Changing a nanobody's contacts with a Bacillota transposase

Target, a transposase from Bacillota (possibly a single domain): MKWDQIRNQYPERWVLVEALSAYSMNHKRNIEEMSVIAGYTNPKEAWSSYKNLHLLEPTRELYVFYTGNDYIEVIEQPFTGIRGLQ

Starting nanobody, numbered sequentially along the chain: EVQLQASGGGLVQAGGSLRLSCAASGRTSFIYAMAWFRQAPGKEREFVTAIIWSSGKTSYTDSVKGRFTISRDNAKNTVYLEMNSLKPEDTAVYYCATLPLGFVTNTPNEKNYVYWGQGTQVTVSS

This is the structural model for those sequences.
């Protein structure tokens, strides 16, 4: 799913997603397509689910986004430890 | 599981300085970023500044650039906000908050912050 499709299906939600198609350029991770694992009304619930999946499967490229945002932007850090890509 | 304690607020005259502290305890390995937000009476809470925990990279809202400095002490799991050249419009309750792992680098968006401190009052008199 693309971001606009996710926003339509999960209005005003924190969505736990997995990147399906993504690339890095100029210190940005461009995510073209995602699968939605779940949507939440509370950021603590989204965090709890992210944490459990990240600990079990640290190689999955998982994110939590808020669907109130018109667009998503992922900025890669210089040593890149944060997004579960290690 | 992360607890935040903000402190260091007070009353100061315009042009003065204050230093705020935000001590984190609990599972601090889950912190991606720590940030300061502020809320003036009758206004919405706004982003002030953030620091990425692992890299030390900082960001600031435009109205505080050159006057405010965020820093961290990893040994104490604490961030500081050094506020200089304070103005009456800086009067607000200042809140510290954490952005957890997996929540993306949209550091100004308060809706992504999971753990919040109780806030500390800063009052700048003219």
């Amino acid at each position: 799913m693309k971001w606009d499709q996710i926003r339509n299906q999960y209005p005003e939600r924190w969505v736990l997603v997995e990147a399906l198609s993504a690339y890095s350029m100029n210190h940005k991770r461009n995510i073209e397509e995602m699968s939605v694992i779940a949507g939440y009304t509370n950021p603590k619930e989204a965090w709890s689910s992210y944490k459990n999946l990240h600990l079990l499967e640290p190689t999955r490229e998982l994110y939590v986004f808020y669907t109130g945002n018109d667009y998503i932007e992922v900025i890669e850090q210089p040593f890149t430890g944060i997004r579960g890509l290690q | 599981e992360v607890q935040l304690q903000a402190s260091g607020g007070g009353l100061v005259q315009a042009g003065g300085s204050l230093r705020l502290s935000c001590a984190a305890s609990g599972r601090t390995s889950f912190i991606y970023a720590m940030a300061w937000f502020r809320q003036a009476p009758g206004k919405e809470r706004e982003f002030v500044t953030a620091i990425i925990w692992s890299s030390g990279k900082t960001s600031y809202t435009d109205s505080v650039k050159g006057r405010f400095t965020i820093s961290r002490d990893n040994a104490k799991n604490t961030v500081y906000l050094e506020m200089n050249s304070l103005k009456p419009e800086d009067t607000a309750v200042y809140y510290c908050a954490t952005l957890p792992l997996g929540f993306v680098t949209n550091t100004p968006n308060e809706k992504n912050y999971v753990y919040w401190g109780q806030g500390t009052q800063v009052t700048v008199s003219s």

All structures and effects described here come from computer prediction rather than measurement, and real binding may differ.

1. The first trial made the changes Leu101Ile + Asn106Tyr in the nanobody's CDR3 loop. Leu101 had rested against target Trp47 and Ile82, while Asn106 only grazed target Asn69. The pair was expected to help and became the reference, the design on which further changes were built. Ile101 lay against target Trp47 and Tyr50, and Tyr106 formed a backbone hydrogen bond with target Glu73, although binder Val114 lost target Pro43. Either the hydrophobic fit or the added bond may have been responsible.

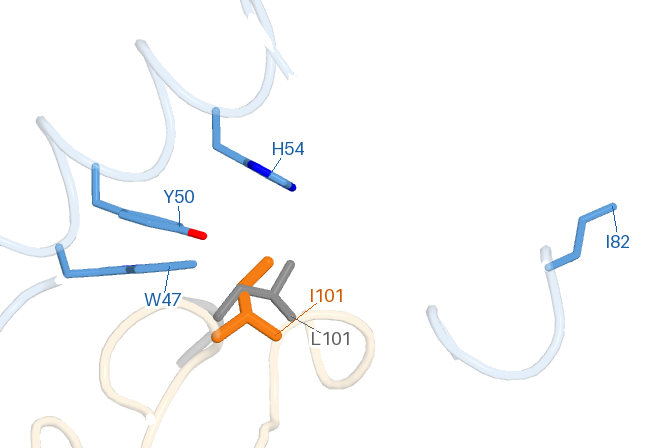
Leu101Ile beside target Trp47, Tyr50, His54 and Ile82, with the old side chain gray, the new one orange and target residues blue. The close-ups each come from a single predicted structure, whose polar contacts are dashed; some don't hold up in repeat predictions, and the text doesn't count them.

2. Phe30Tyr + Thr105Val altered a CDR1 ring lying against target Trp47 and Lys51 and a CDR3 residue that brushed target Phe65, Asn69 and Glu73. These changes were expected to hurt, so the reference stood. Tyr30 kept both partners and added target Leu85, while Val105 pressed against target Phe65 and Glu73. The contacts did not explain the decline.

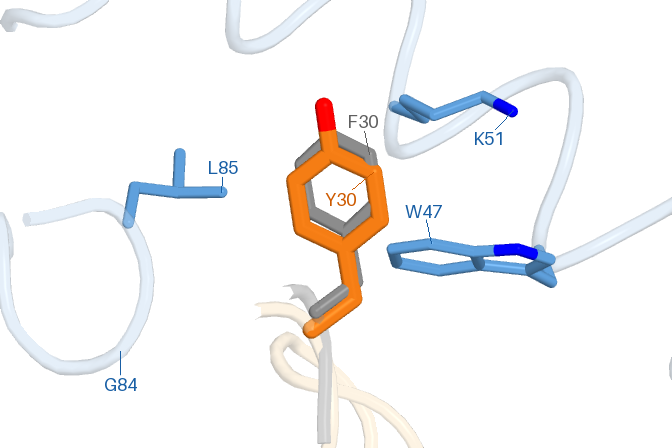
Phe30Tyr with target Trp47, Lys51, Gly84 and Leu85.

3. Next came Ser29Arg + Ser55Thr + Ile101Asn. Ser29 had skimmed target Leu85 and Gln86, Ser55 in CDR2 had hydrogen-bonded to target Gln77, and Ile101 had met target Trp47 and Tyr50. The set was expected to hurt badly and was dropped. No reliable binding arrangement emerged, possibly because a polar amide suited those aromatic rings poorly.

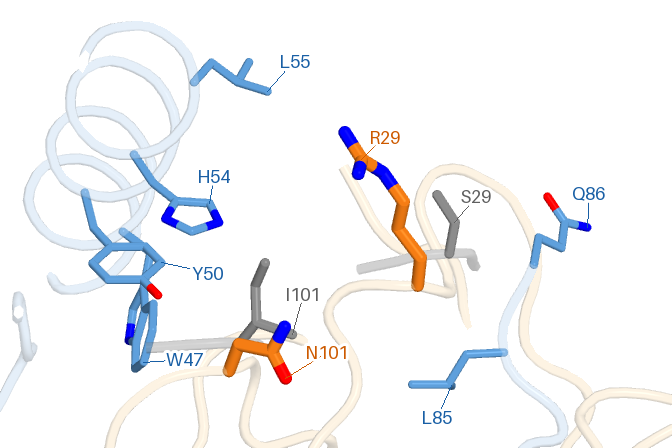
Ile101Asn and Ser29Arg with target Trp47, Tyr50, Leu85 and Gln86.

4. Thr105Ala + Tyr113Trp + Tyr115Arg fell entirely within CDR3. Thr105 had lightly touched target Phe65, Asn69 and Glu73, Tyr113 had grazed target Pro43, and Tyr115 had leaned on target Lys44. Expected to hurt greatly, the combination was discarded. The nanobody's placement became uncertain; arginine near a target lysine may have introduced repulsion.

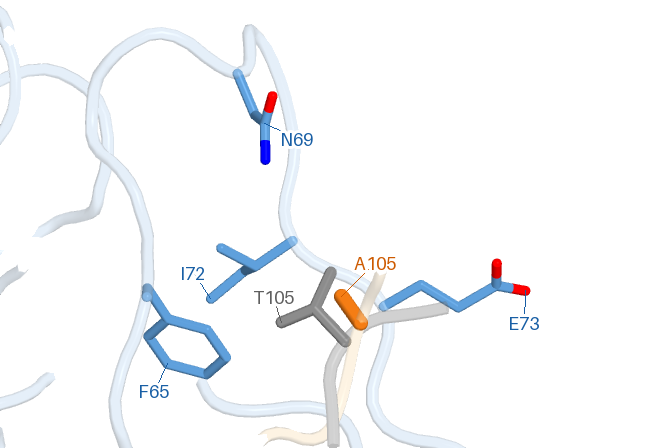
Thr105Ala with target Phe65, Asn69, Ile72 and Glu73.

5. In Phe30Met + Val104Tyr + Asn112Lys, the outgoing Phe30 had contacted target Trp47 and Lys51, Val104 target Tyr63 and Val74, and Asn112, faintly, target Trp14, Tyr66 and Asn69. This trial was expected to hurt severely and was not kept. With no trustworthy complex to inspect, losing the ring beside target Trp47 was only one possible cause.

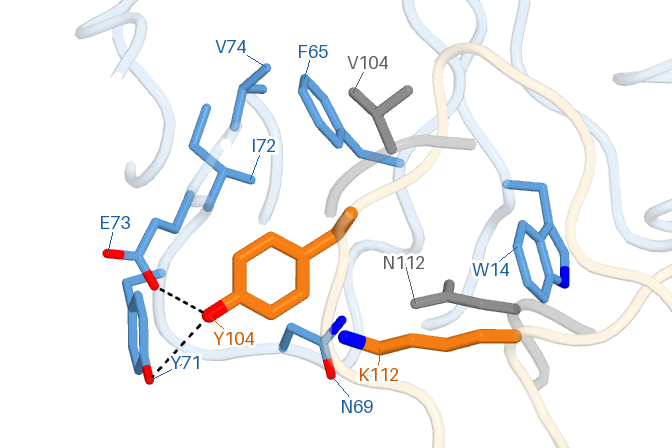
Val104Tyr and Asn112Lys with target Trp14, Phe65, Asn69 and Val74.

6. Pro100Gln + Gly102Ile + Thr107Gln replaced a proline against target Trp47, a glycine whose backbone hydrogen-bonded to that of target Val64, and a threonine just reaching target Asn69. The changes were expected to hurt heavily, and the reference remained. The binding geometry was unresolved. Glycine allows close approach and unusual backbone angles, which a branched side chain might have prevented.

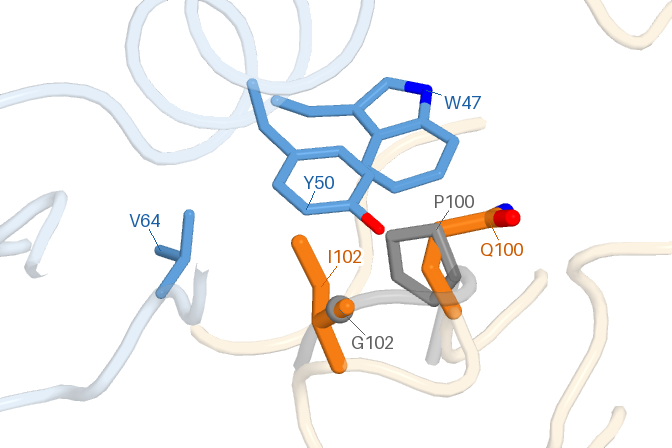
Gly102Ile and Pro100Gln with target Trp47, Tyr50 and Val64.

7. Trp53Phe + Val104Tyr + Asn112Asp followed. Trp53 in CDR2 had grazed target Gln86, Val104 had sat against target Tyr63 and Val74, and Asn112 had brushed target Trp14, Tyr66 and Asn69. Together they were expected to hurt and were set aside. Tyr104 and Asp112 retained their predecessors' partners, but Phe53 made no lasting contact and binder Phe103 lost target Ala46. Tyrosine could thus be accommodated at 104, though perhaps by displacing its neighbor.

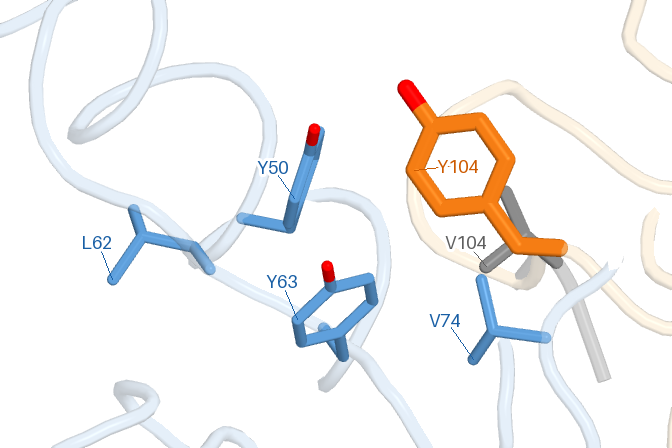
Val104Tyr with target Tyr50, Leu62, Tyr63 and Val74.

8. Before Lys57His + Phe103Leu + Thr105Leu, Lys57 in CDR2 had skimmed target Ile75, Phe103 had nestled among target Ala46, Trp47 and Val64, and Thr105 had lightly met target Phe65, Asn69 and Glu73. The variant was expected to hurt considerably and went no further. It could not be positioned dependably; leucine may have filled the phenylalanine's hydrophobic site less completely.

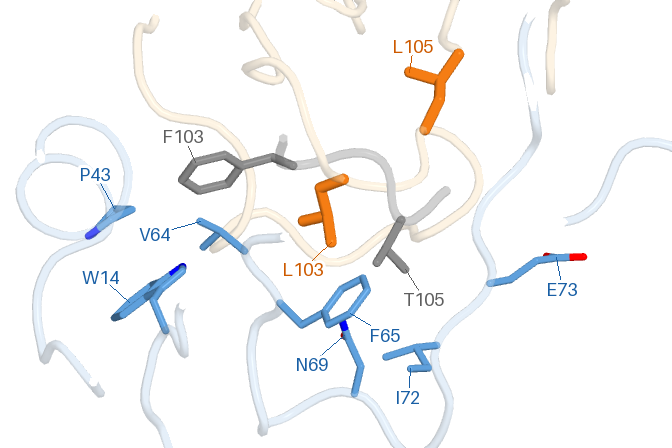
Phe103Leu and Thr105Leu, overlaid on the reference's pose, with target Trp14, Pro43, Val64 and Phe65.

9. Tyr32Pro + Tyr106Asn + Lys111Arg involved Tyr32 in CDR1, against target Gln77, and Tyr106, backbone-bonded to target Glu73. Lys111 had lain along target Trp14 and Tyr66, with a backbone hydrogen bond to the former. The trio was expected to hurt sharply and was abandoned. No convincing complex formed, perhaps because proline distorted CDR1 or because the reversal at 106 undid an earlier gain.

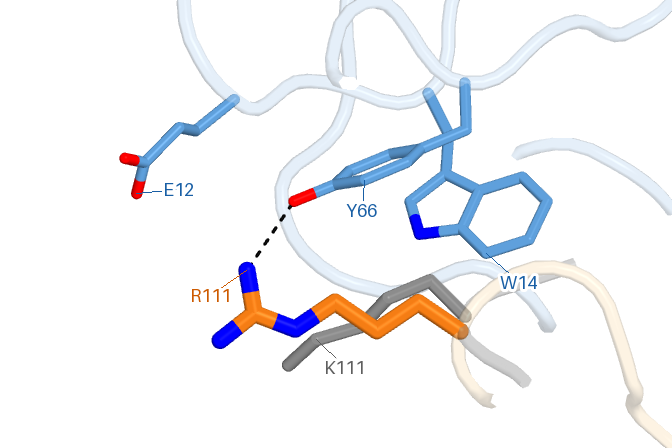
Lys111Arg with target Glu12, Trp14 and Tyr66.

10. Gly102Pro + Lys111Arg paired the glycine bonded to target Val64 with the lysine beside target Trp14 and Tyr66. This too was expected to hurt greatly, leaving the reference in place. The docking was uncertain. Proline lacks a backbone amide hydrogen and restricts the chain, so it plausibly disrupted the pairing with target Val64.

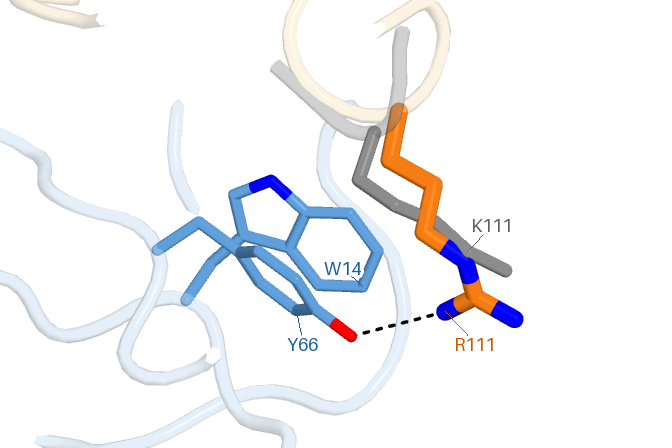
Lys111Arg with target Trp14 and Tyr66.

11. Gly102Leu + Val104Leu + Thr107Lys enlarged three CDR3 residues, which had respectively bonded to target Val64, contacted target Tyr63 and Val74, and grazed target Asn69. They were expected to hurt badly and were discarded. Again no dependable arrangement appeared. Isoleucine, proline and leucine at 102 had all accompanied this result, suggesting a need for glycine, although none was tested alone.

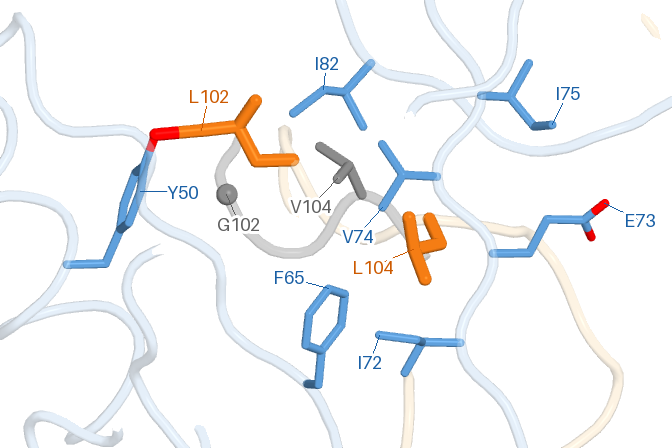
Val104Leu and Gly102Leu with target Tyr50, Phe65, Val74 and Ile82.

12. With Ser29Leu + Trp53Ser + Lys111Met, the residues replaced were Ser29, near target Leu85 and Gln86, Trp53, also near that glutamine, and Lys111, against target Trp14 and Tyr66. The set was expected to hurt severely and was not retained. The complex was poorly defined. Methionine kept lysine's length but lacked a positive charge, which can attract aromatic faces.

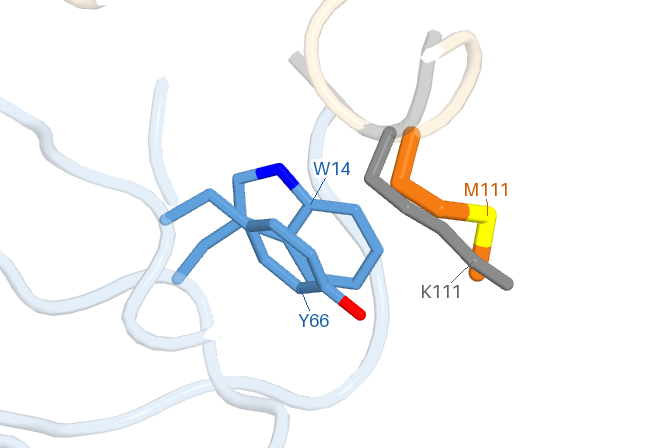
Lys111Met with target Trp14 and Tyr66.

13. Pro100Phe + Tyr106Leu + Lys111Trp altered the residues facing target Trp47, target Glu73, and the target Trp14 and Tyr66 pair, respectively. Expected to hurt heavily, this variant was also dropped. Its orientation on the target was unclear. A bulky, uncharged residue at 111 or the lost tyrosine at 106 could have contributed.

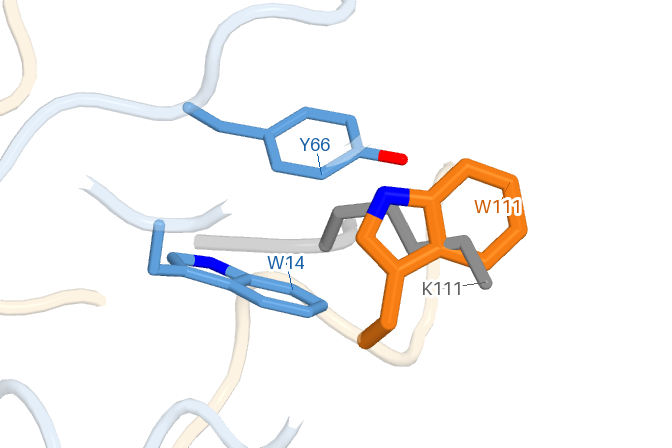
Lys111Trp with target Trp14 and Tyr66.

14. Asn112Leu + Val114Trp exchanged an asparagine loosely touching target Trp14, Tyr66 and Asn69 and a valine against target Lys44. The pair was expected to hurt considerably, and the reference held. No credible fit was found. Tryptophan may have crowded the target helix, or leucine may have removed useful polarity.

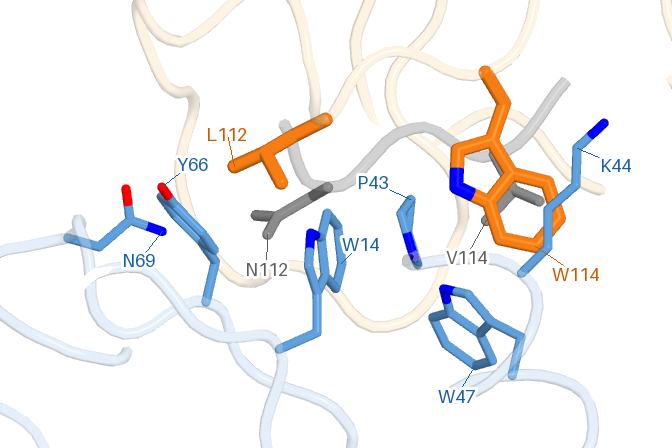
Val114Trp and Asn112Leu with target Trp14, Pro43, Lys44, Trp47 and Tyr66.

15. Phe103Tyr + Lys111Val added a hydroxyl to the ring among target Ala46, Trp47 and Val64 and shortened the side chain along target Trp14 and Tyr66. These changes were expected to hurt greatly and were left behind. The placement was unreliable. Burying a hydroxyl could have been costly, and valine probably could not span both rings.

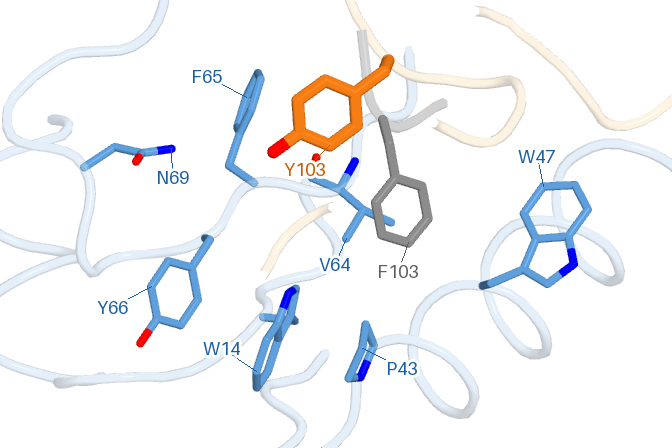
Phe103Tyr, overlaid on the reference's pose, with target Trp14, Pro43, Trp47 and Val64.

16. Ser55Asn + Pro100Phe + Asn109Val replaced Ser55, hydrogen-bonded to target Gln77, Pro100, against target Trp47, and Asn109, which touched and hydrogen-bonded to target Asn69. The combination was expected to help and became the reference. Phe100 stayed on target Trp47, whereas Asn55 had no persistent partner and Val109 only grazed target Asn69. Binder Tyr106 gained target Lys28 and Val114 regained target Pro43, but Val104 lost target Tyr63 and Val74. Aromatic packing may have outweighed the lost hydrogen bonds, and Pro100Phe alone seemed an unlikely explanation for trial 13.

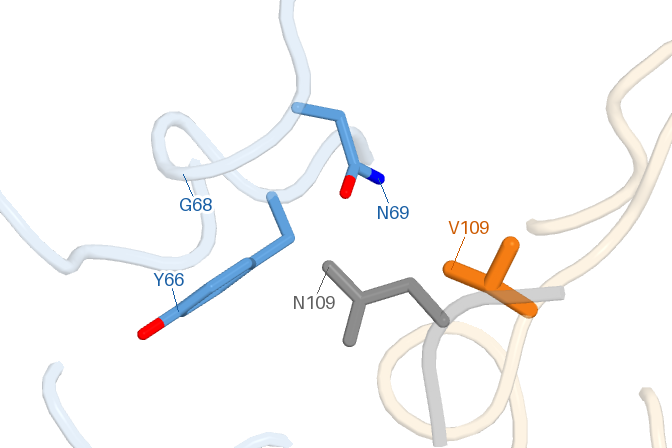
Asn109Val with target Tyr66, Gly68 and Asn69.

17. Tyr32Phe + Pro108Tyr + Lys111Arg was applied to that reference. Tyr32 now only brushed target Gln77, Pro108 had no regular partner, and Lys111 still lay along target Trp14 and Tyr66, backbone-bonded to the tryptophan. The changes were expected to help greatly and were kept. The nanobody shifted: Phe32 met target Ile82, Arg111 kept both rings without the backbone bond, and Tyr108 made no consistent contact. Binder Phe30, Phe103 and Val104 gained target His54, Pro43 and Tyr63, respectively, while Phe103, Thr105 and Tyr106 lost target Ala46, Phe65 and Lys28. Improved hydrophobic seating was a plausible reason, though no single change could be credited. Arginine's presence here suggested that the accompanying changes mattered in trials 9 and 10.

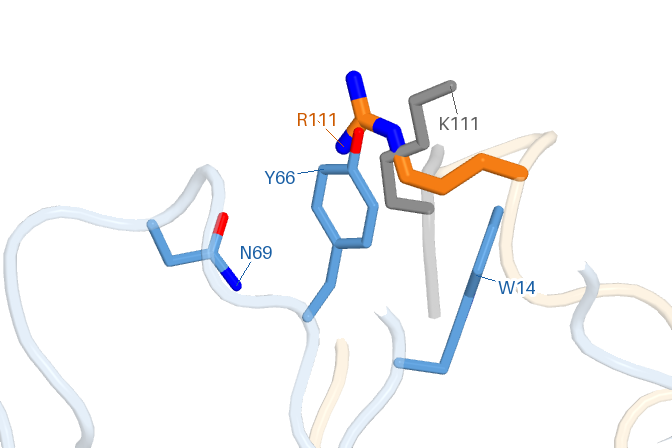
Lys111Arg with target Trp14, Tyr66 and Asn69.

The best design overall combined the changes from trials 1, 16 and 17, and its predicted binding was far better than the starting nanobody's: EVQLQASGGGLVQAGGSLRLSCAASGRTSFIFAMAWFRQAPGKEREFVTAIIWSNGKTSYTDSVKGRFTISRDNAKNTVYLEMNSLKPEDTAVYYCATLFIGFVTYTYVERNYVYWGQGTQVTVSS

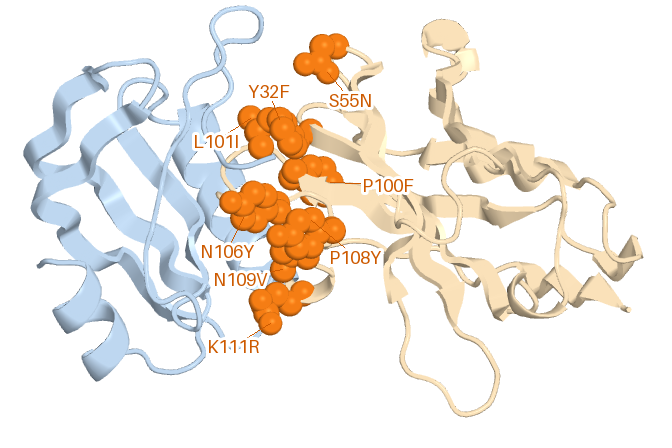
The final complex, with the target pale blue, the nanobody pale orange and side chains differing from the start as orange spheres.

The predictions favored a largely hydrophobic interface carried by CDR3. Target Trp47 was its center, surrounded by binder Phe30, Phe100, Ile101, Phe103 and Val114. Binder Gly102 and Val104 made backbone hydrogen bonds with target Val64, and Val104 also contacted target Tyr63, Phe65, Val74 and Gly84. Binder Phe32 covered target Ile82, and Tyr106 reached target Leu85 and Gln86. Target Trp14 and Tyr66 appeared to suit a long, positively charged side chain at binder position 111, with binder Asn112 hydrogen-bonding to the tryptophan.

Since changes always came in groups, the cautions remained inferences. The predictions favored keeping glycine at binder position 102, phenylalanine at 30 and 103, and valine at 104 and 114, while avoiding a polar residue at 101, an uncharged one at 111, and positive charge at 115 beside target Lys44.